# Side-chain changes in a nanobody against phosphinothricin N-acetyltransferase

The target, phosphinothricin N-acetyltransferase from the Terrabacteria group: METAVEIRMASLADAEEILKIYTPYVTDTAISFEYGVPSLEEFAGRIGRTLEKYPYLAAVEDGRIAGYAYASPFKERAAYGRAVETTVYLRQDCRGRGIGKIIYTALEEVLRKQNILNLNACIGYTDTPDGHLTNASERFHGRMGYKLVGHFTKCGYKFGRWYDMIWMEKLIGEHKKNPEPVISVTKLGDLSGILK

The starting binder, a 124-residue nanobody: EVQLVESGGGLVQPGGSLRLSCAASGFTFEYVRMSWVRQAPGKGLEWVAVIGFFGYLTDYVDSVKGRFTISRDNAKKSLYLQMNSLRAEDTAVYYCARYREGAYVLGLYSIGVRGQGTLVTVSS

Computed backbone of the complex, before any changes:
């Protein structure tokens, strides 16, 4: 399948279009454990807070956002500073076309330039797929080189059912004795080799 | 049309203080990072300070750290620079500047629009 897609940094002006991508994951799936769709103001705030230190990327095809991906702190305490949680969502009519790999690959390359070492994905999981959740995200992350490191049984409740959550991990750099400091995305310099 | 209008410049003695203001219009103010830049007589532009979308992250050129404070009021669409302990080398035209939407590198290269500037003269 051919994909002609550009990867760029998101801006707060993208918030409405990105929220339209996210909304069905909240209302129709257990992929998101949120019950209520955030307001546009709250969602724009999430994008803006991320962009102060981390990449928030948009995949654009034919002038429309086909998907987005971003990184956030793994945990708040300073010792975790070289670990992030990575997140990706595709517009549902854009799935299965290789776009997820393209945007996640770009995200990973930006994070390498930031001296981030550990990527963690928090993924809904079920042994009994239903109309709200399959293990497609677990398989996707496996193809991207993530490995299962934790499984939490029935820790999420939605749609009258209990769902599991798993953590998958990818190491993208060397854990040197004296690691390089993390560089904010705003201080990385030119990213034109990775982003449009 | 994007407009940035600076005010608050003037003549001040070394060690003195000034507060610069910038009124912004024609764009969604809270969607962009903002900076102050300055141009001393006979010199090129120098980036002075930056402030993030919500005012939490700030950064400064080393020569002004501890003396200058950038702030913003998103409700009033205004940017400020509090300048304390002024020195003769701070003499410059100061410009309110907004970054391009989607810019990710902070510095002169990513600035999309500047105002007309306000003159600050620090002299005995």
């Amino acid at each position: 399948m051919e994909t002609a897609v550009e990867i760029r940094m998101a801006s707060l002006a993208d918030a409405e279009e990105i929220l339209k991508i996210y909304t069905p994951y909240v209302t129709d799936t257990a992929i998101s454990f949120e019950y209520g769709v955030p307001s546009l103001e709250e969602f724009a705030g999430r994008i803006g807070r991320t962009l102060e230190k981390y990449p928030y990327l948009a995949a654009v095809e034919d002038g429309r956002i086909a998907g987005y991906a971003y990184a956030s702190p793994f945990k708040e305490r300073a010792a975790y500073g070289r670990a992030v949680e990575t997140t990706v969502y595709l517009r549902q009519d854009c799935r299965g076309r290789g776009i997820g790999k393209i945007i996640y690959t770009a995200l990973e390359e930006v994070l390498r330039k930031q001296n981030i070492l550990n990527l963690n994905a928090c993924i809904g999981y079920t042994d009994t797929p239903d109309g709200h959740l399959t293990n497609a995200s677990e398989r996707f992350h496996g193809r991207m080189g993530y490995k299962l490191v934790g499984h939490f049984t029935k820790c999420g409740y939605k749609f009258g059912r209990w769902y599991d959550m798993i953590w998958m991990e990818k190491l993208i750099g060397e854990h040197k004795k004296n690691p390089e400091p993390v560089i904010s995305v705003t201080k990385l310099g030119d990213l034109s080799g990775i982003l449009k | 049309e994007v407009q940035l209008v600076e005010s608050g410049g003037g003549l001040v003695q070394p060690g003195g203080s000034l507060r610069l203001s910038c009124a912004a219009s024609g764009f969604t103010f809270e969607y962009v990072r903002m900076s102050w830049v300055r141009q001393a007589p006979g010199k090129g532009l120098e980036w002075v300070a930056v402030i993030g979308f919500f005012g939490y992250l700030t950064d400064y050129v080393d020569s002004v750290k501890g003396r200058f404070t950038i702030s913003r009021d998103n409700a009033k669409k205004s940017l400020y620079l509090q300048m304390n302990s002024l020195r003769a080398e701070d003499t410059a035209v100061y410009y309110c500047a907004r970054y391009r939407e989607g810019a990710y590198v902070l510095g002169l290269y990513s600035i999309g629009v500047r105002g007309q500037g306000t003159l600050v003269t620090v002299s005995s």

The site spans three stretches of the target: Met9 to Ala13, a helical segment from Leu40 to Glu52, and a helix and loop from Val185 to Ser192. All three of the nanobody's binding loops (CDRs) reach it. Numbering is sequential along each chain and follows no antibody scheme.

All structures here, and all verdicts on whether binding rises, falls or holds, are computed rather than measured. Each candidate is compared with the baseline, the best design so far.

## Candidate 1: Arg33Lys

Arg33 in CDR1 hydrogen-bonds to the backbone of target Leu51. Does the Arg33Lys variant show enhanced predicted affinity over the baseline?

Prediction: No, diminished. The variant cannot be placed reliably on the target. Lysine keeps the charge but may lack the reach for that bond.

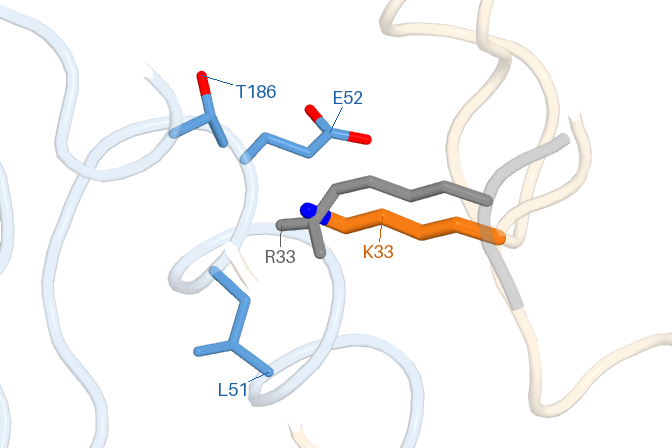
Arg33Lys, with the old side chain in gray, the new one in orange, and target Leu51, Glu52 and Thr186 in blue. Only one of the repeated predictions is pictured each time, with dashes for its possible hydrogen bonds; some don't hold up in repeat predictions, and the text doesn't count them.

## Candidate 2: Tyr104Phe

Tyr104 in CDR3 rests against target Met9 and Leu191. Is modelled binding preserved in the Tyr104Phe variant?

Prediction: No, it's reduced. The new contacts are uncertain, but phenylalanine lacks only the hydroxyl, which suggests that this group matters.

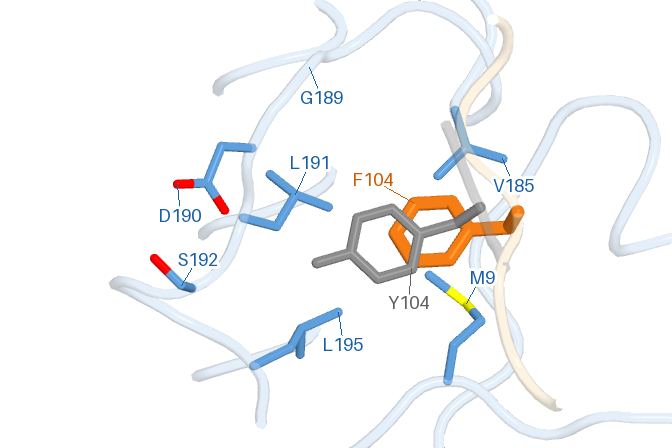
Tyr104Phe beside target Met9, Gly189 and Leu191.

## Candidate 3: Gly52Ala

The binder's Gly52, in CDR2, grazes the target's Glu52. Is Gly52Ala expected to make a better or a worse binder?

Prediction: A worse binder. No dependable arrangement emerges, so contacts cannot explain the cost of the added methyl group.

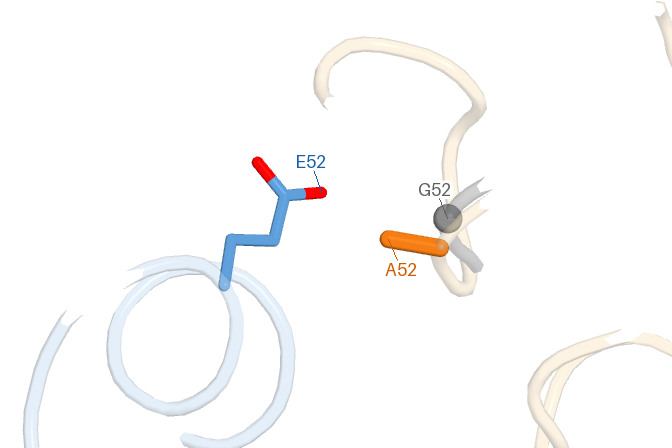
Gly52Ala next to target Glu52.

## Candidate 4: Val105Arg

Val105 in CDR3 lies against target Gly189. Weaker or stronger in the model: the binder with Val105Arg?

Prediction: Much stronger. Arginine keeps the Gly189 contact and extends to target Asp190. Its length and positive charge probably suit this acidic spot, although no salt bridge is seen. Val105Arg joins the baseline.

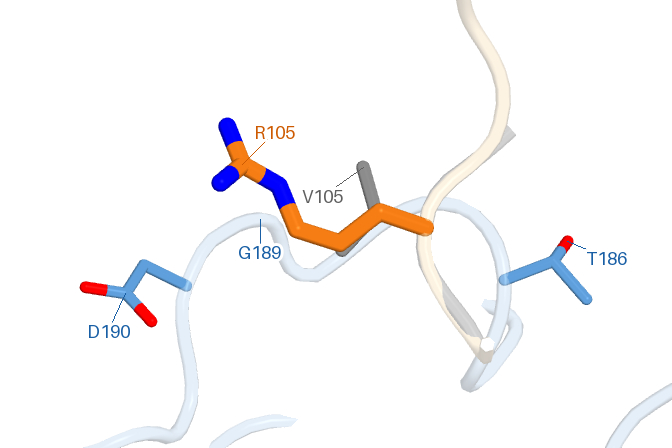
Val105Arg with target Thr186, Gly189 and Asp190.

## Candidate 5: Gly52Phe

In this baseline, the binder's Gly52 has no consistent contact with the target. Is Gly52Phe something I'd expect to regret ordering, binding-wise?

Prediction: Probably; computed binding gets worse. The ring meets target Glu52 and Thr186, but binder Arg33 loses its hydrogen bond to target Leu51. In this setting, the loss may outweigh the gain.

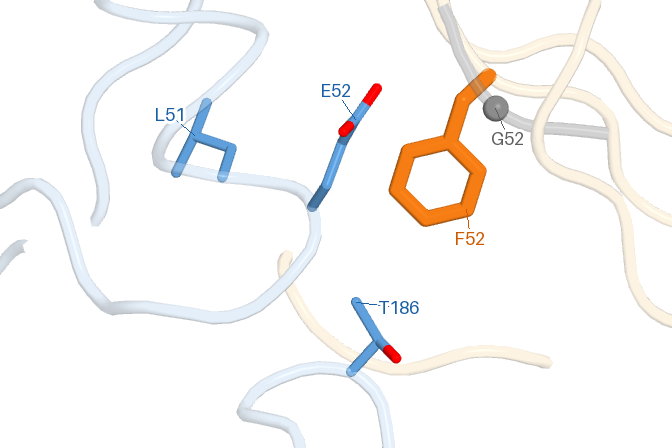
Gly52Phe among target Leu51, Glu52 and Thr186.

## Candidate 6: Tyr104Phe alongside Arg105

Binder Tyr104 still touches target Met9 and Leu191, and now also hydrogen-bonds to the Leu191 backbone. Does Tyr104Phe enhance predicted affinity over this baseline?

Prediction: No, it is greatly diminished. The variant's placement is unreliable. Phenylalanine cannot make that side-chain hydrogen bond, which may explain the steeper penalty here.

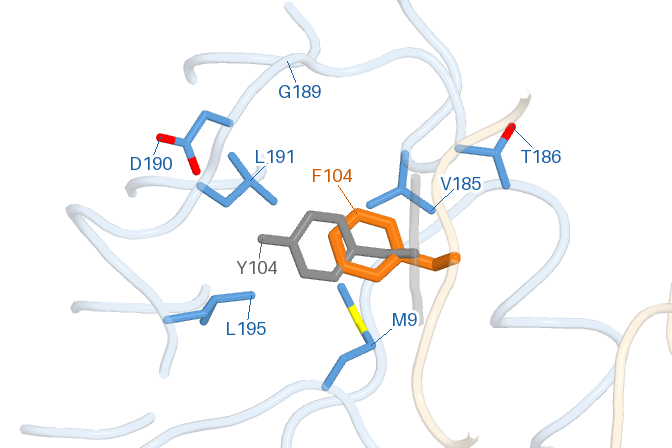
Tyr104Phe near target Met9, Asp190 and Leu191.

## Candidate 7: Tyr104Leu

This change puts a branched aliphatic side chain where the binder's tyrosine meets target Met9 and Leu191. Is computed binding preserved with Tyr104Leu?

Prediction: No, it's sharply reduced. The model finds no convincing fit. Hydrophobic character alone seems a poor substitute for a ring bearing a hydroxyl.

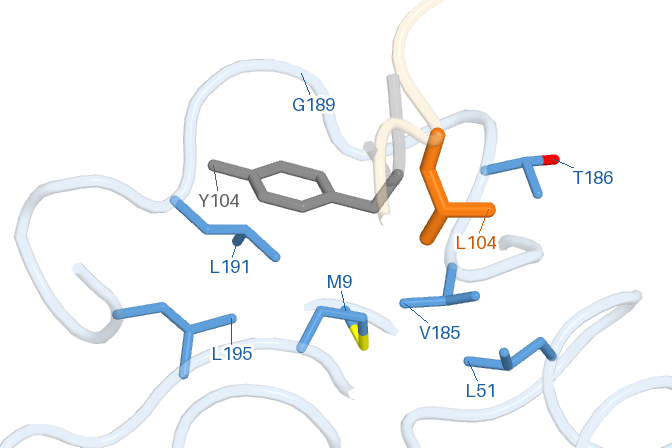
Tyr104Leu, laid onto the baseline's pose, with target Met9, Val185 and Leu191.

## Candidate 8: Glu30Ser

Glu30 in CDR1 only brushes target Leu12. Would you expect Glu30Ser to give a better or a worse binder?

Prediction: A better binder. Serine touches Leu12 just as lightly, so the contacts do not explain the gain. Removing a charge near a nonpolar residue may help. Glu30Ser is carried forward.

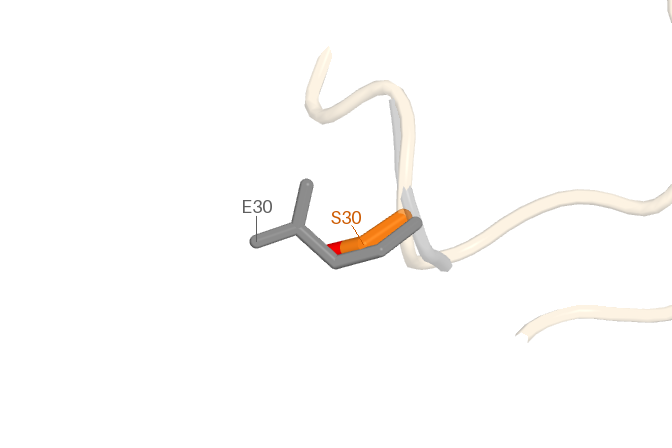
Glu30Ser, with no target residue close enough to be drawn.

## Candidate 9: Leu106Val

Leu106 in CDR3 sits against target Thr186, and their backbones share a hydrogen bond. Weaker or stronger, as computed: the binder with Leu106Val?

Prediction: Much weaker. Both interactions persist, leaving no obvious cause. Valine is shorter and branches nearer the backbone, so it may fill the space less well.

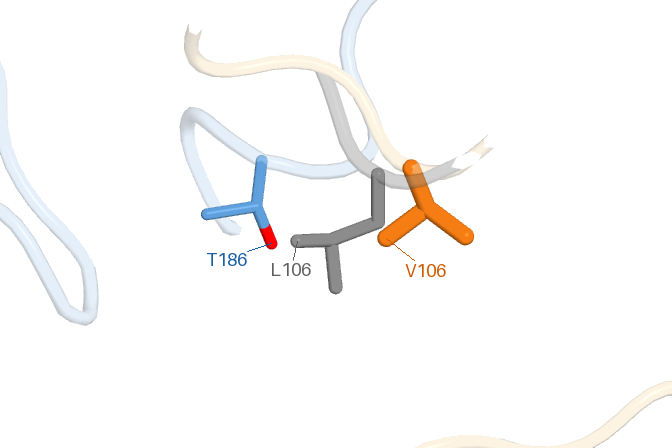
Leu106Val beside target Thr186.

## Candidate 10: Arg105Met

The binder's Arg105 lies along target Gly189 and Asp190. Going by predicted binding, would I regret ordering Arg105Met?

Prediction: Probably; it gets worse. Methionine reaches the same residues but is neutral. Together with valine's poorer showing, this suggests that positive charge near Asp190 is useful.

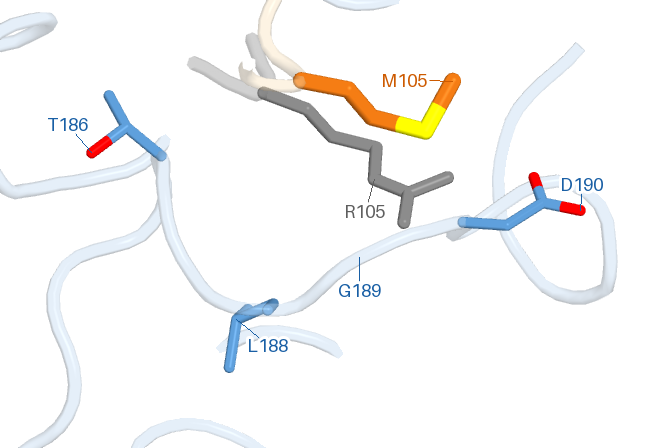
Arg105Met with target Leu188, Gly189 and Asp190.

## Candidate 11: Val32Tyr

Val32 in CDR1 makes no lasting contact with the target. Does the Val32Tyr variant show enhanced modelled affinity over the baseline?

Prediction: Yes, enhanced. Tyrosine just reaches target Ala13. So faint a contact explains little, and the larger side chain may instead support the loop's shape. Val32Tyr enters the baseline.

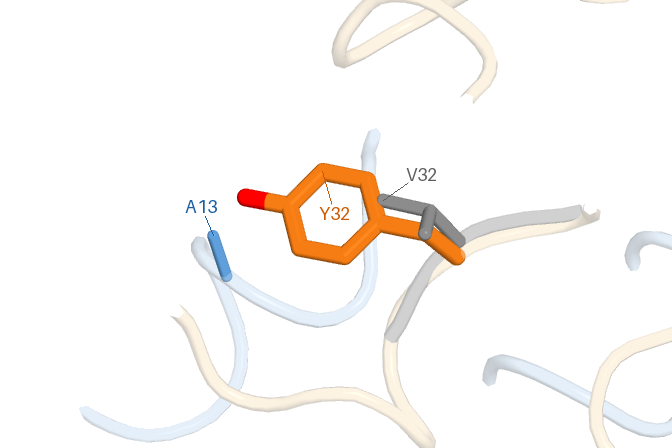
Val32Tyr near target Ala13.

## Candidate 12: Leu106Ala

Binder Leu106 still leans on target Thr186. Is predicted binding preserved in the Leu106Ala variant?

Prediction: No, it's greatly reduced. Alanine hardly reaches Thr186, and a new hydrogen bond from binder Tyr104 to the backbone of target Gly189 does not compensate. As with valine, lost side-chain bulk is a likely cause.

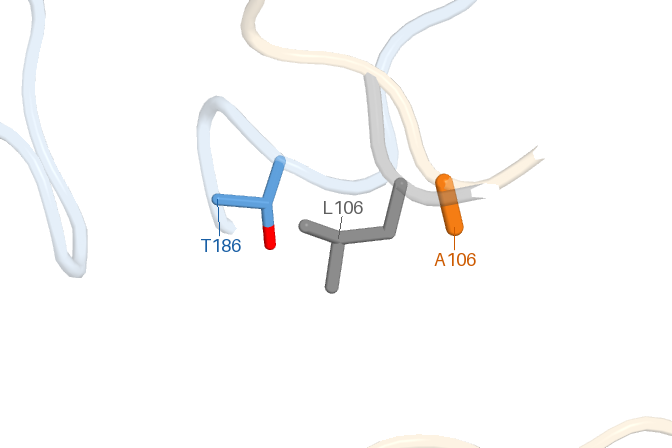
Leu106Ala beside target Thr186.

## Candidate 13: Gly52Phe alongside Ser30 and Tyr32

With Ser30, Tyr32 and Arg105 in the baseline, binder Gly52 still lacks a steady partner on the target. Does Gly52Phe make this a better or a worse binder in the model?

Prediction: A better binder. The ring again meets target Glu52 and Thr186, and binder Arg33 again loses its bond to target Leu51. This time, binder Tyr56 gains packing and a hydrogen bond with Glu52, while binder Phe54 loses contact with that residue.

The Tyr56 interactions may tip the balance. Ser30 and Tyr32 have both arrived since candidate 5, so neither alone can be credited with the reversal. Gly52Phe is kept.

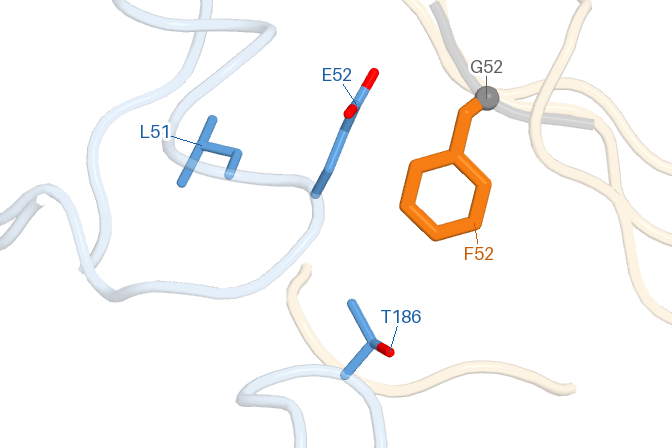
Gly52Phe with target Leu51, Glu52 and Thr186.

## Candidate 14: Phe54Trp

Phe54 in CDR2 covers Gly45, Gly48 and Arg49 on the target helix. Weaker or stronger, by prediction: the binder with Phe54Trp?

Prediction: Weaker. Tryptophan covers the same residues, so contacts offer no explanation. The flat patch left by the glycines may accommodate the smaller ring better.

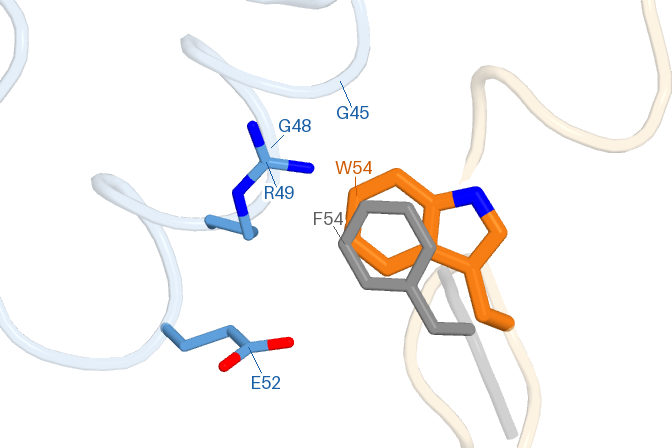
Phe54Trp with target Gly45, Gly48, Arg49 and Glu52.

## Candidate 15: Tyr31Val

Tyr31 in CDR1 nestles against target Leu12, Ala13 and Ala44. Should I expect to regret ordering Tyr31Val?

Prediction: Probably; modelled binding gets far worse. No trustworthy geometry results. Valine is plausibly too short to bridge these two stretches of the target.

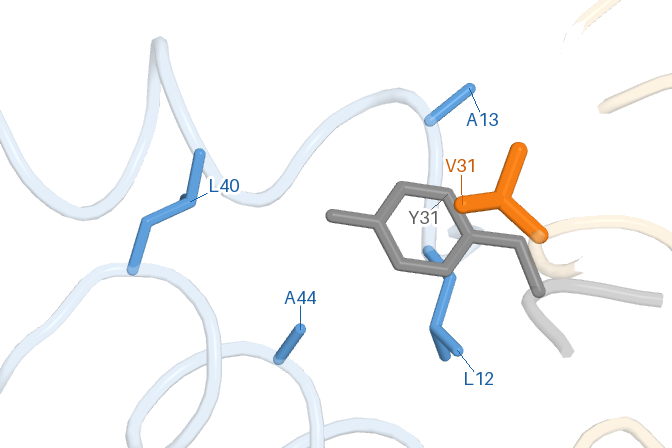
Tyr31Val among target Leu12, Ala13, Leu40 and Ala44.

## Candidate 16: Tyr31Phe

This change removes the hydroxyl from the binder ring that touches target Leu12, Ala13 and Ala44. Does Tyr31Phe enhance computed affinity over the baseline?

Prediction: No, it is diminished. Phenylalanine retains those contacts and costs less than valine. The ring probably does much of the work, while the hydroxyl adds something the contacts do not reveal.

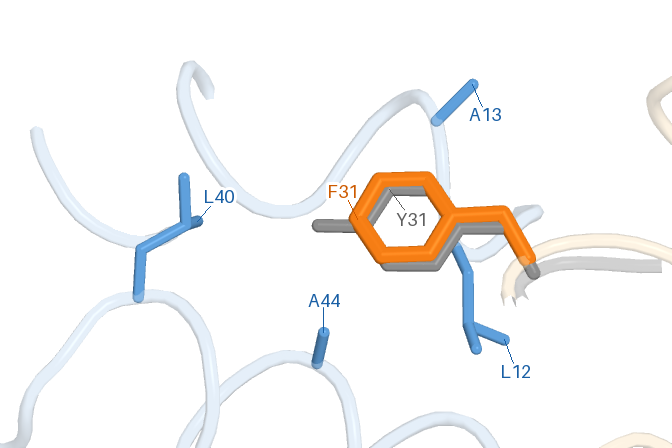
Tyr31Phe with target Leu12, Ala13, Leu40 and Ala44.

## Candidate 17: Tyr104Ser

Binder Tyr104 continues to contact target Met9 and Leu191, hydrogen-bonding to the latter's backbone. Is modelled binding preserved with Tyr104Ser?

Prediction: No, it's severely reduced. The variant's position is uncertain. Serine has a hydroxyl, but presumably can neither hold it far enough out nor replace the ring's packing.

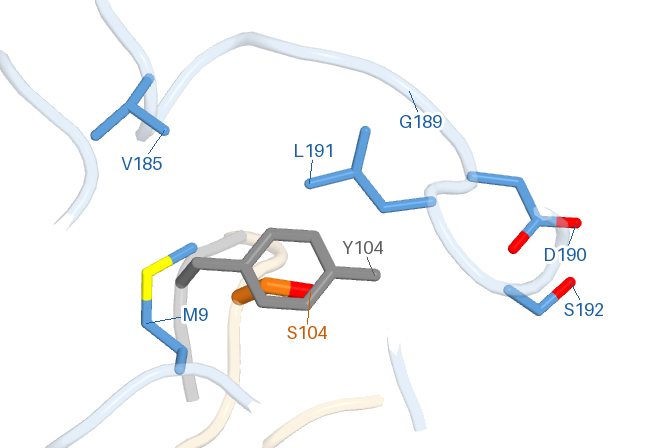
Tyr104Ser near target Met9, Leu191 and Ser192.

## What this target wants from a binder

The best design overall: EVQLVESGGGLVQPGGSLRLSCAASGFTFSYYRMSWVRQAPGKGLEWVAVIFFFGYLTDYVDSVKGRFTISRDNAKKSLYLQMNSLRAEDTAVYYCARYREGAYRLGLYSIGVRGQGTLVTVSS

It carries Glu30Ser, Val32Tyr, Gly52Phe and Val105Arg. It is predicted to bind far better than the start, and its interface is modelled with confidence.

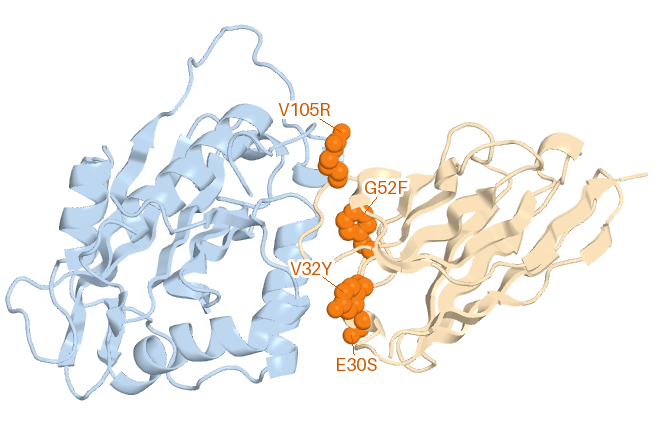
The whole final complex, with the target in pale blue, the binder in pale orange, and side chains that differ from the start as orange spheres.

In CDR3, the predictions favor tyrosine at 104, with its ring against target Met9 and Leu191 and its hydroxyl available to the backbone. They also favor a long, positive arginine at 105 beside target Asp190, and leucine at 106 against target Thr186 and Lys187.

In CDR1, they favor tyrosine at 31 over the target's nonpolar Leu12, Ala13 and Ala44, with serine at 30 and tyrosine at 32 on the fringe.

In CDR2, they favor phenylalanine at 54 on the target's helical glycines. Phenylalanine at 52 is favored only in the baseline carrying Ser30 and Tyr32, where binder Tyr56 also engages target Glu52. Binder Phe53 and Leu57 add packing, and Asp59 forms a salt bridge with target Lys187, but no candidate tests these three.

The predictions argue against shrinking binder positions 31, 104 or 106, removing the hydroxyl at 31 or 104, neutralizing 105, or enlarging 54 to tryptophan. Lysine at 33 and alanine at 52 are also disfavored, though each is tested only in the starting design.